Scientist: How can a small protein grip an exposed strand where backbone hydrogen-bonding groups, greasy side chains and charges of both signs sit close together? That is the problem at this site on a phosphoglucomutase/phosphomannomutase family protein from an Actinomycetota bacterium.

The target sequence is: MLALCLDGDGDRIGALDENSVFVSSHHIFAVVLDYLVRTKGFKGKVVKTVTTSSIIDRICLKYGLELVIKPVGFKHISEEILSGGVIMGGEESGGLWINGYIPERDGIFMGLVLLEVLCREKKSAGEILEKIYDDFGFFAYRRLDYEIENAKKEKISKLLSSKVPDILKAEGAALPITIDGFKYVLNDGSWIMLRPSGTEAVVRIYAESSTEKKLDYLHLLGRKILESSGL

The starting 76-residue minibinder is: MSISVRIEDDNVIVDVDGKTITIDLESRGIKDVEDVEADLEKDDDGTYIVVVVVELKNGDIRMFFFEYDPDDDDDQ

Structure prediction before any mutation:
């Protein structure tokens, strides 16, 4: 039926559906959020990090929920939780929280909440995800890390601060969202984010699209930007 | 269809074809706004949604979503 995947501390969650297909933190966030609003009648704010799927934005749009977008790091989610009025919060890496819990992530608790959803809906994880896709749209999401020297990271950050890359302009990108990196939203709602790591010699490329094909293309564009500007 | 957004005192004021939507920033504890944007989107069922994006100086982004019915003012 469902397998829960936890990190070593039990703070972060992922899952496998009945066909052993990965259910990411974005999917769990979407499933639980939809359930909380639709079935439990929750109202209030939703908090996500800038790297979290836009499916959360679409759910918030559908239900008229205020959405707060924070830099990467669960501490930023916790700060908003403490200000009050938050029904759910989460981040790309698998830290999720719902109203009624202490302001910390707990993968075991979120796993039990996900099991409640399956039991109340009397559906498999795959069936619930298909309903989520029907209601809010399909998404494909991938993060890749690109190794790069620190000096080149600094050059890339300066270049991205000064202009939108031409190949992203050709795809309809406007000025980037610069909360914790450079996030470019395209005309079709796809996005790509270039996020230089502060501690490692990498630039993280996050991308999301409605198809796997466009997702692969976005990652190709990200690689080209890093290769041309750093080389 | 025309949409505009501005800040007056501690309010974000959105005008959509003569209708006004007001977001009270003070009651929400929102301070130090860097920029505001508003746009009109259409939901899957044909419903119009006003999307308001508020960027704060500390980097936080707040998004608000309001149903908009263009036929609310008149109809013969």
């Amino acid at each position: 039926m469902l397998a829960l995947c936890l990190d070593g501390d039990g703070d972060r969650i992922g899952a496998l559906d009945e066909n052993s297909v990965f259910v990411s933190s974005h999917h769990i966030f979407a499933v639980v959020l939809d359930y909380l609003v639709r079935t439990k009648g929750f109202k209030g704010k939703v908090v996500k990090t800038v790297t979290t799927s836009s499916i959360i934005d679409r759910i918030c749009l559908k239900y008229g929920l205020e959405l707060v977008i924070k830099p990467v790091g669960f501490k930023h989610i916790s700060e908003e939780i403490l200000s009050g009025g938050v029904i759910m919060g989460g981040e790309e890496s698998g830290g999720l929280w719902i109203n009624g819990y202490i302001p910390e992530r707990d993968g075991i608790f979120m796993g039990l909440v996900l099991l409640e959803v399956l039991c109340r809906e009397k559906k498999s994880a795959g069936e619930i995800l298909e309903k989520i896709y029907d209601d809010f749209g399909f998404f494909a999401y991938r993060r890749l890390d690109y190794e790069i020297e620190n000096a080149k990271k600094e050059k890339i950050s300066k270049l991205l601060s000064s202009k939108v890359p031409d190949i992203l302009k050709a795809e309809g990108a406007a000025l980037p969202i610069t909360i914790d990196g450079f996030k470019y939203v395209l005309n079709d709602g796809s996005w790509i984010m270039l996020r230089p790591s502060g501690t490692e010699a990498v630039v993280r490329i996050y991308a999301e699209s409605s198809t796997e094909k466009k997702l692969d293309y976005l990652h190709l564009l990200g690689r080209k930007i890093l290769e041309s500007s750093g080389l | 269809m025309s949409i505009s957004v501005r800040i007056e005192d501690d309010n974000v004021i959105v005008d959509v074809d003569g209708k006004t939507i007001t977001i009270d920033l003070e009651s929400r504890g929102i301070k130090d706004v860097e920029d505001v944007e508003a746009d009109l989107e259409k939901d899957d069922d044909g419903t119009y949604i006003v999307v308001v994006v508020v960027e704060l100086k500390n980097g936080d982004i707040r998004m608000f979503f309001f149903e908009y019915d263009p036929d609310d003012d008149d109809d013969q």

Colleague: Every structure and outcome here is computed, with nothing measured. In the starting model, the binder's sixth strand pairs with the target's strand, binder I61 and M63 making backbone hydrogen bonds to target I69 and L67. Each candidate is built on, and compared with, the best design so far, the baseline.

Scientist: In the model, does M63F tighten or loosen the complex?

Colleague: It loosens it greatly. Binder M63 rests against target L67. Phenylalanine keeps that contact and the backbone hydrogen bond, and also reaches target I69, so the contacts don't explain the loss. A rigid ring may fit less comfortably than flexible methionine.

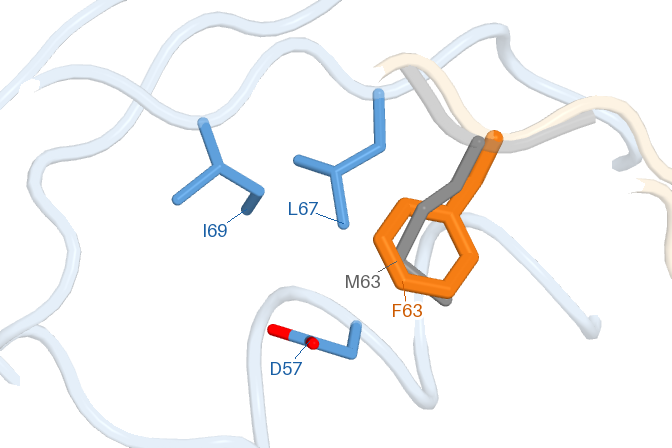
M63F beside target D57, L67 and I69, with the old side chain gray, the new one orange and target residues blue. Throughout, dashed lines are the polar contacts of just the one model drawn; only those that persist from model to model count as bonds in the text.

Scientist: Would F65N be expected to raise or lower binding?

Colleague: Lower it, most likely by a lot. Binder F65, on the pairing strand, lies against C60 and L61 of a target helix. Asparagine touches target L61 and G64 and hydrogen-bonds to the backbone of target L65, but loses C60. The polar bond apparently cannot replace a large hydrophobic contact.

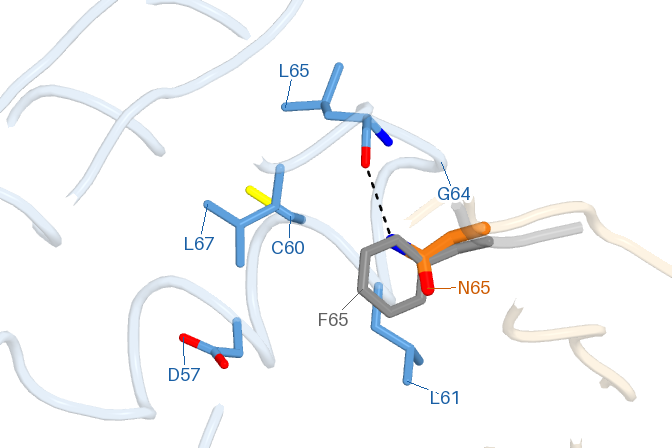
F65N with target C60, L61, G64 and L65.

Scientist: Does D60Y+M63N help or hurt?

Colleague: It hurts predicted binding badly. In the baseline, binder D60 forms a salt bridge with target K70, and M63 covers target L67. With both strand positions changed, the binder cannot be placed reliably, and neither mutation can be singled out.

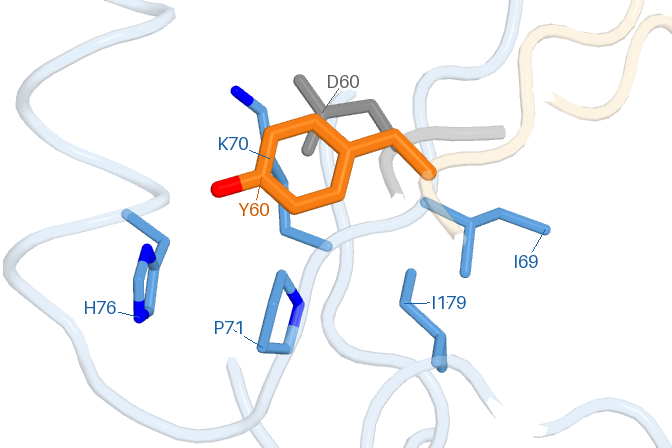
D60Y with target I69, K70, P71, H76 and I179.

Scientist: Is D43V+F65V likely to strengthen binding?

Colleague: No, it is predicted to weaken it sharply. Valine cannot make the salt bridge from binder D43, on the fourth strand, to target K62, and it offers target C60 and L61 less surface than F65 does. Either might matter, but the candidate's placement is too uncertain to tell.

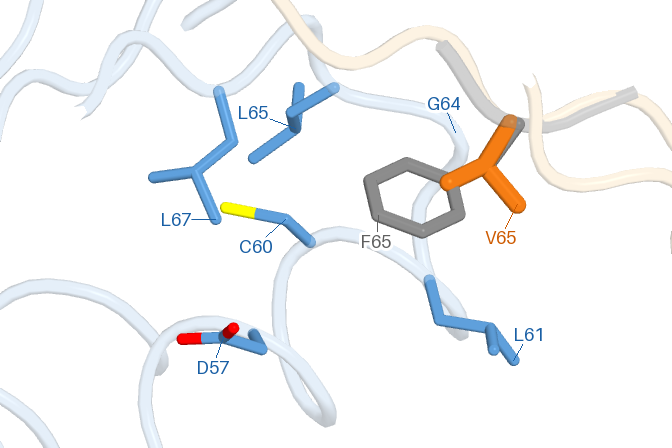
F65V, overlaid on the baseline's pose, near target C60 and L61.

Scientist: Is the R28Y+E41A candidate likely to gain or lose affinity?

Colleague: It is expected to lose a great deal. Binder R28, in a loop, only grazes target E66, and binder E41, on the fourth strand, just brushes target L61. Such faint contacts don't explain the drop, and the candidate has no dependable binding arrangement to inspect.

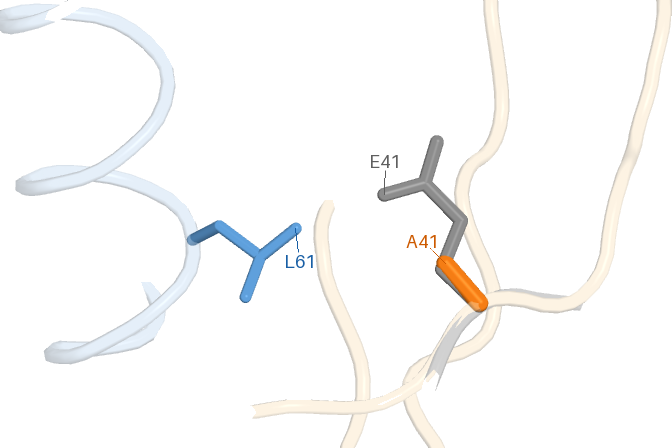
E41A, overlaid on the baseline's pose, beside target L61.

Scientist: Does M63R retain less affinity than the baseline?

Colleague: Yes, it retains less in the prediction. Arginine keeps methionine's backbone bond and contact with target L67, reaches target I69 and forms a salt bridge with target D57. Meanwhile, binder D43 loses its bridge to target K62. Placing a charge against hydrophobic side chains may cost more than the new pairing returns.

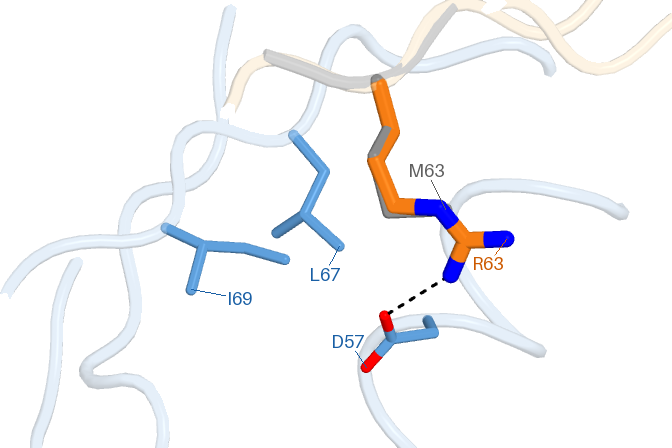
M63R with target D57, L67 and I69.

Scientist: Does D60V tighten or loosen the modelled complex?

Colleague: It tightens it, and this candidate becomes the baseline. Aspartate pairs with target K70 but also sits near negatively charged target E80. Valine gives up both charge interactions while still leaning on K70. Elsewhere, binder I61 gains contact with target I177, and binder R62 is no longer close to the positive K70. Less repulsion and better packing plausibly outweigh the lost salt bridge.

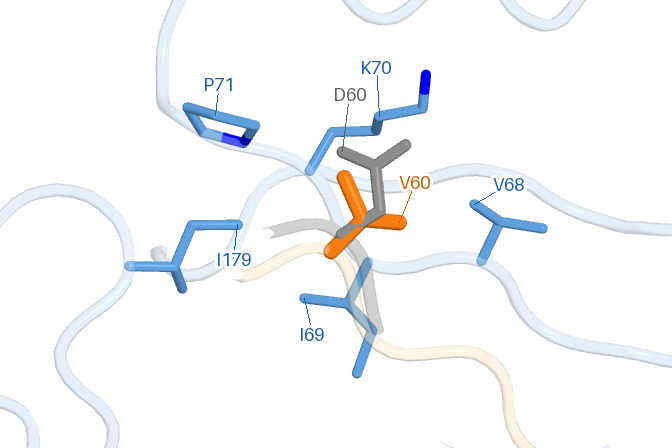
D60V with target V68, I69, K70, P71 and I179.

Scientist: With D60V carried forward, would F64Y be expected to raise or lower binding?

Colleague: Neither; predicted binding stays about the same. Binder F64, on the pairing strand, lies against target E66. Tyrosine keeps that contact and adds a hydrogen bond to E66, which may only replace bonds to water. The baseline keeps F64.

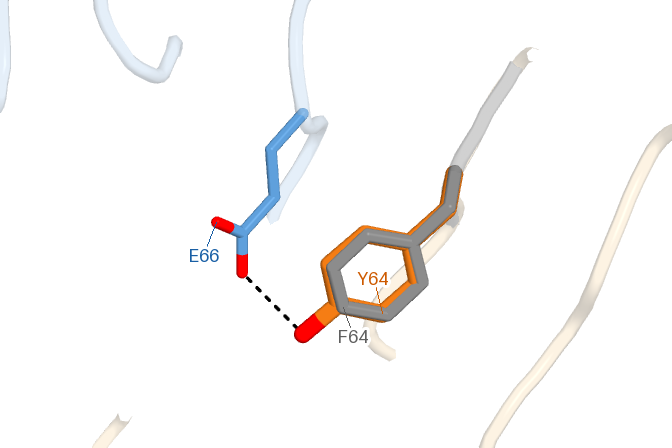
F64Y beside target E66.

Scientist: Does D44W+F65M help or hurt?

Colleague: It hurts severely in the model. Binder D44, in a loop, hardly meets target D135, while F65 covers target C60 and L61. The candidate has no trustworthy placement. Losing the ring is a reasonable suspect, given F65N, but the bulky tryptophan could also contribute.

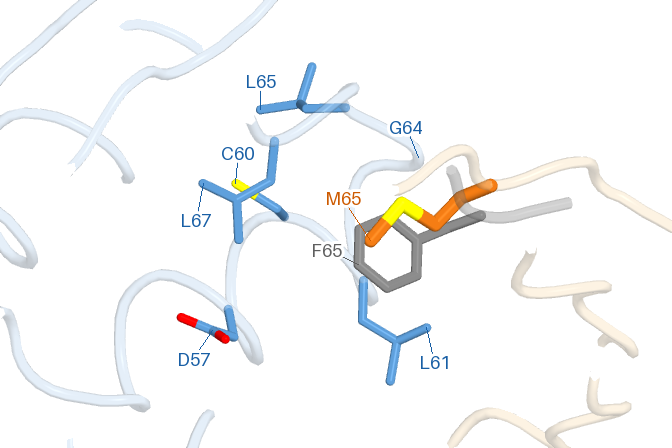
F65M with target C60, L61, G64 and L65.

Scientist: Is I61Y likely to strengthen binding?

Colleague: No, the prediction is weaker binding. Like isoleucine, tyrosine makes the backbone bond to target I69 and nestles against target I69 and I177, so the contacts leave the result unexplained. That hydrophobic pair may prefer a compact, branched side chain to a ring with a polar tip.

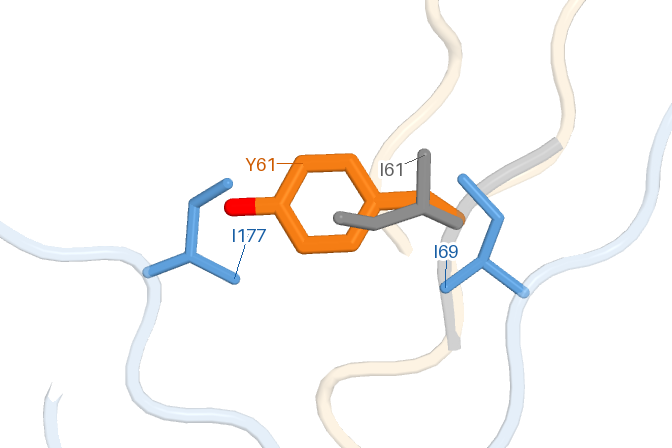
I61Y with target I69 and I177.

Scientist: How do you assess R62E: likely to gain or lose affinity?

Colleague: Likely to lose much of its predicted affinity. Binder R62, on the pairing strand, lies across target V68 and forms salt bridges with target E66 and E80, despite the positive target K45 nearby. Glutamate would presumably repel both acids, though the candidate yields no reliable complex to confirm that.

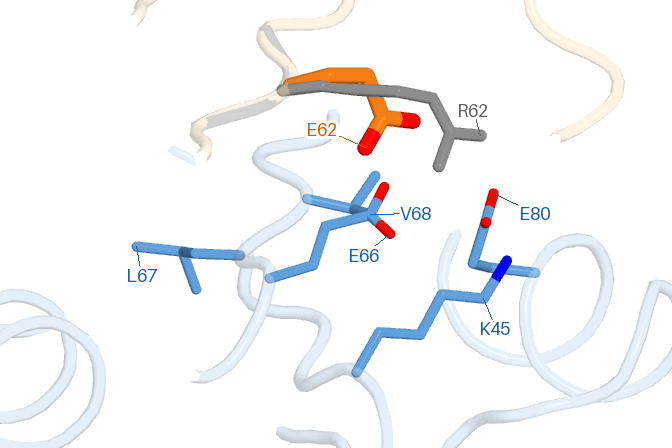
R62E, overlaid on the baseline's pose, with target K45, E66, V68 and E80.

Scientist: Does R62G+F64Y retain less affinity than the baseline?

Colleague: Yes, far less is predicted, and its position on the target is uncertain. Glycine has no side chain to reach target E66, V68 or E80, and it tends to destabilize strands. Since F64Y alone is about neutral, losing binder R62 is the likely cause.

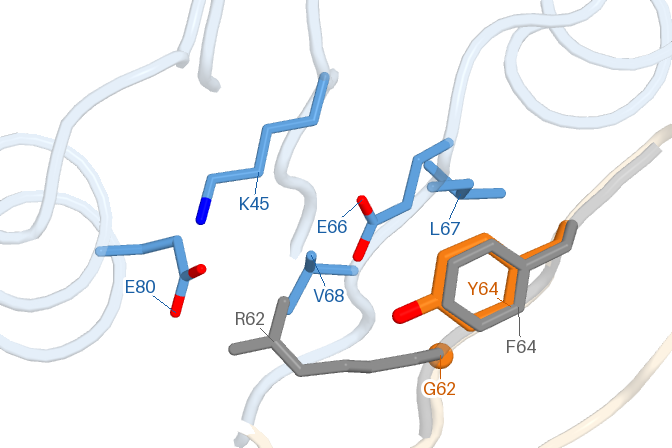
R62G+F64Y, overlaid on the baseline's pose, with target K45, E66, V68 and E80.

Scientist: In the model, does R62W+F65D tighten or loosen the complex?

Colleague: It loosens it drastically, leaving no credible docked arrangement. Tryptophan cannot reproduce arginine's salt bridges to target E66 and E80, and aspartate would bring a charge to hydrophobic target C60 and L61. Both look unfavorable, but their shares can't be separated.

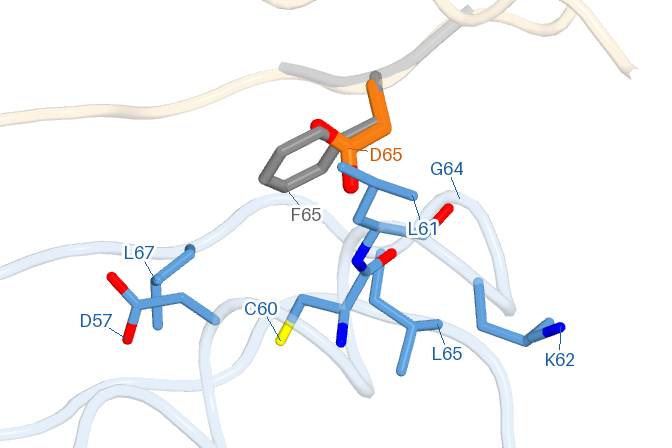
F65D, overlaid on the baseline's pose, with target D57, C60, L61 and K62.

Scientist: Would D43S be expected to raise or lower binding?

Colleague: Neither; computed binding is essentially unchanged, so the baseline stays. Serine gives up the salt bridge to target K62 and makes no lasting contact with the target, which suggests that the bridge contributes little.

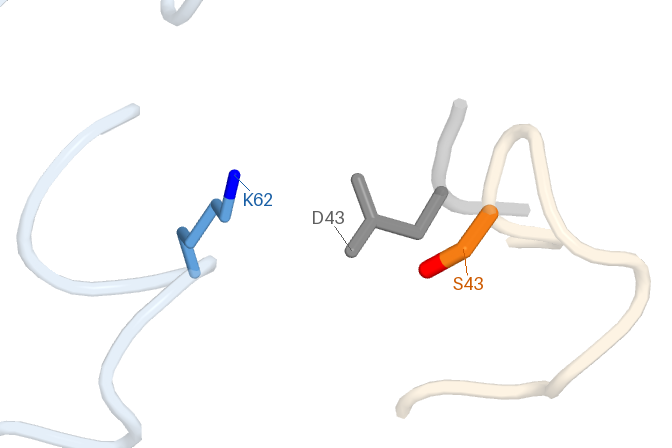
D43S beside target K62.

Scientist: Does D43Q+E67P help or hurt?

Colleague: It helps predicted binding, and both mutations join the baseline. Glutamine trades the bridge to target K62 for a glancing contact with target L61. Binder position 67, on the sixth strand, has no persistent target contact as either glutamate or proline. The contacts don't account for the gain, and neither mutation can take the credit alone.

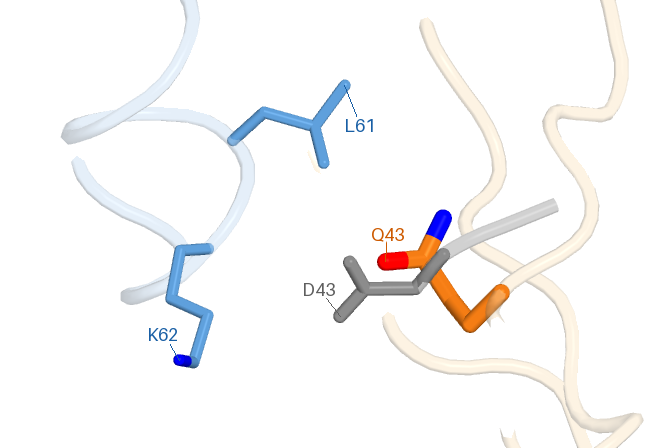
D43Q with target L61 and K62.

Scientist: Which design comes out best overall?

Colleague: The one carrying D43Q+D60V+E67P, which is predicted to bind better than the start and has a confidently modelled interface.

Its sequence is: MSISVRIEDDNVIVDVDGKTITIDLESRGIKDVEDVEADLEKQDDGTYIVVVVVELKNGVIRMFFFPYDPDDDDDQ

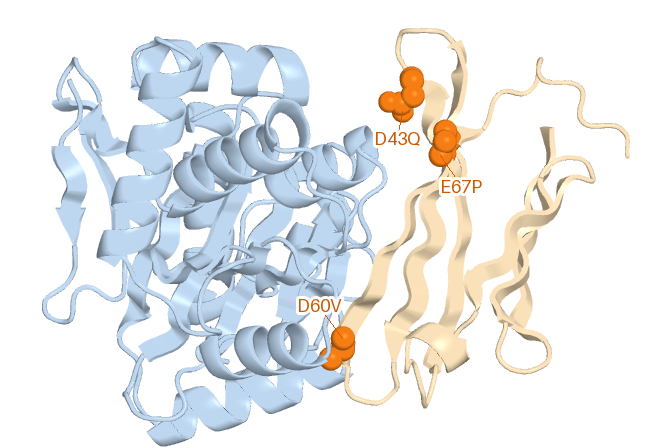
The whole final complex, with the target pale blue, the binder pale orange and the side chains changed by D43Q+D60V+E67P as orange spheres.

Scientist: So what does this target want from a binder?

Colleague: The predictions favor a strand, binder positions 60 to 65, whose backbone pairs with target L67 and I69. Along it, they favor a small hydrophobic valine at 60 against target K70, a branched isoleucine at 61 against target I69 and I177, and a positive arginine at 62 bridging target E66 and E80. Flexible methionine suits 63, over target L67, and either phenylalanine or tyrosine suits 64, beside target E66. Phenylalanine at 65 covers target C60 and L61, with binder I49 also resting on L61.

They disfavor reversing or removing the charge at binder position 62, a polar replacement at 65, tyrosine at 61, and phenylalanine or arginine at 63. An extra contact is no guarantee of better predicted binding: the salt bridges from binder 43 and 60 appear dispensable, whereas the arginine between two target acids appears worth keeping.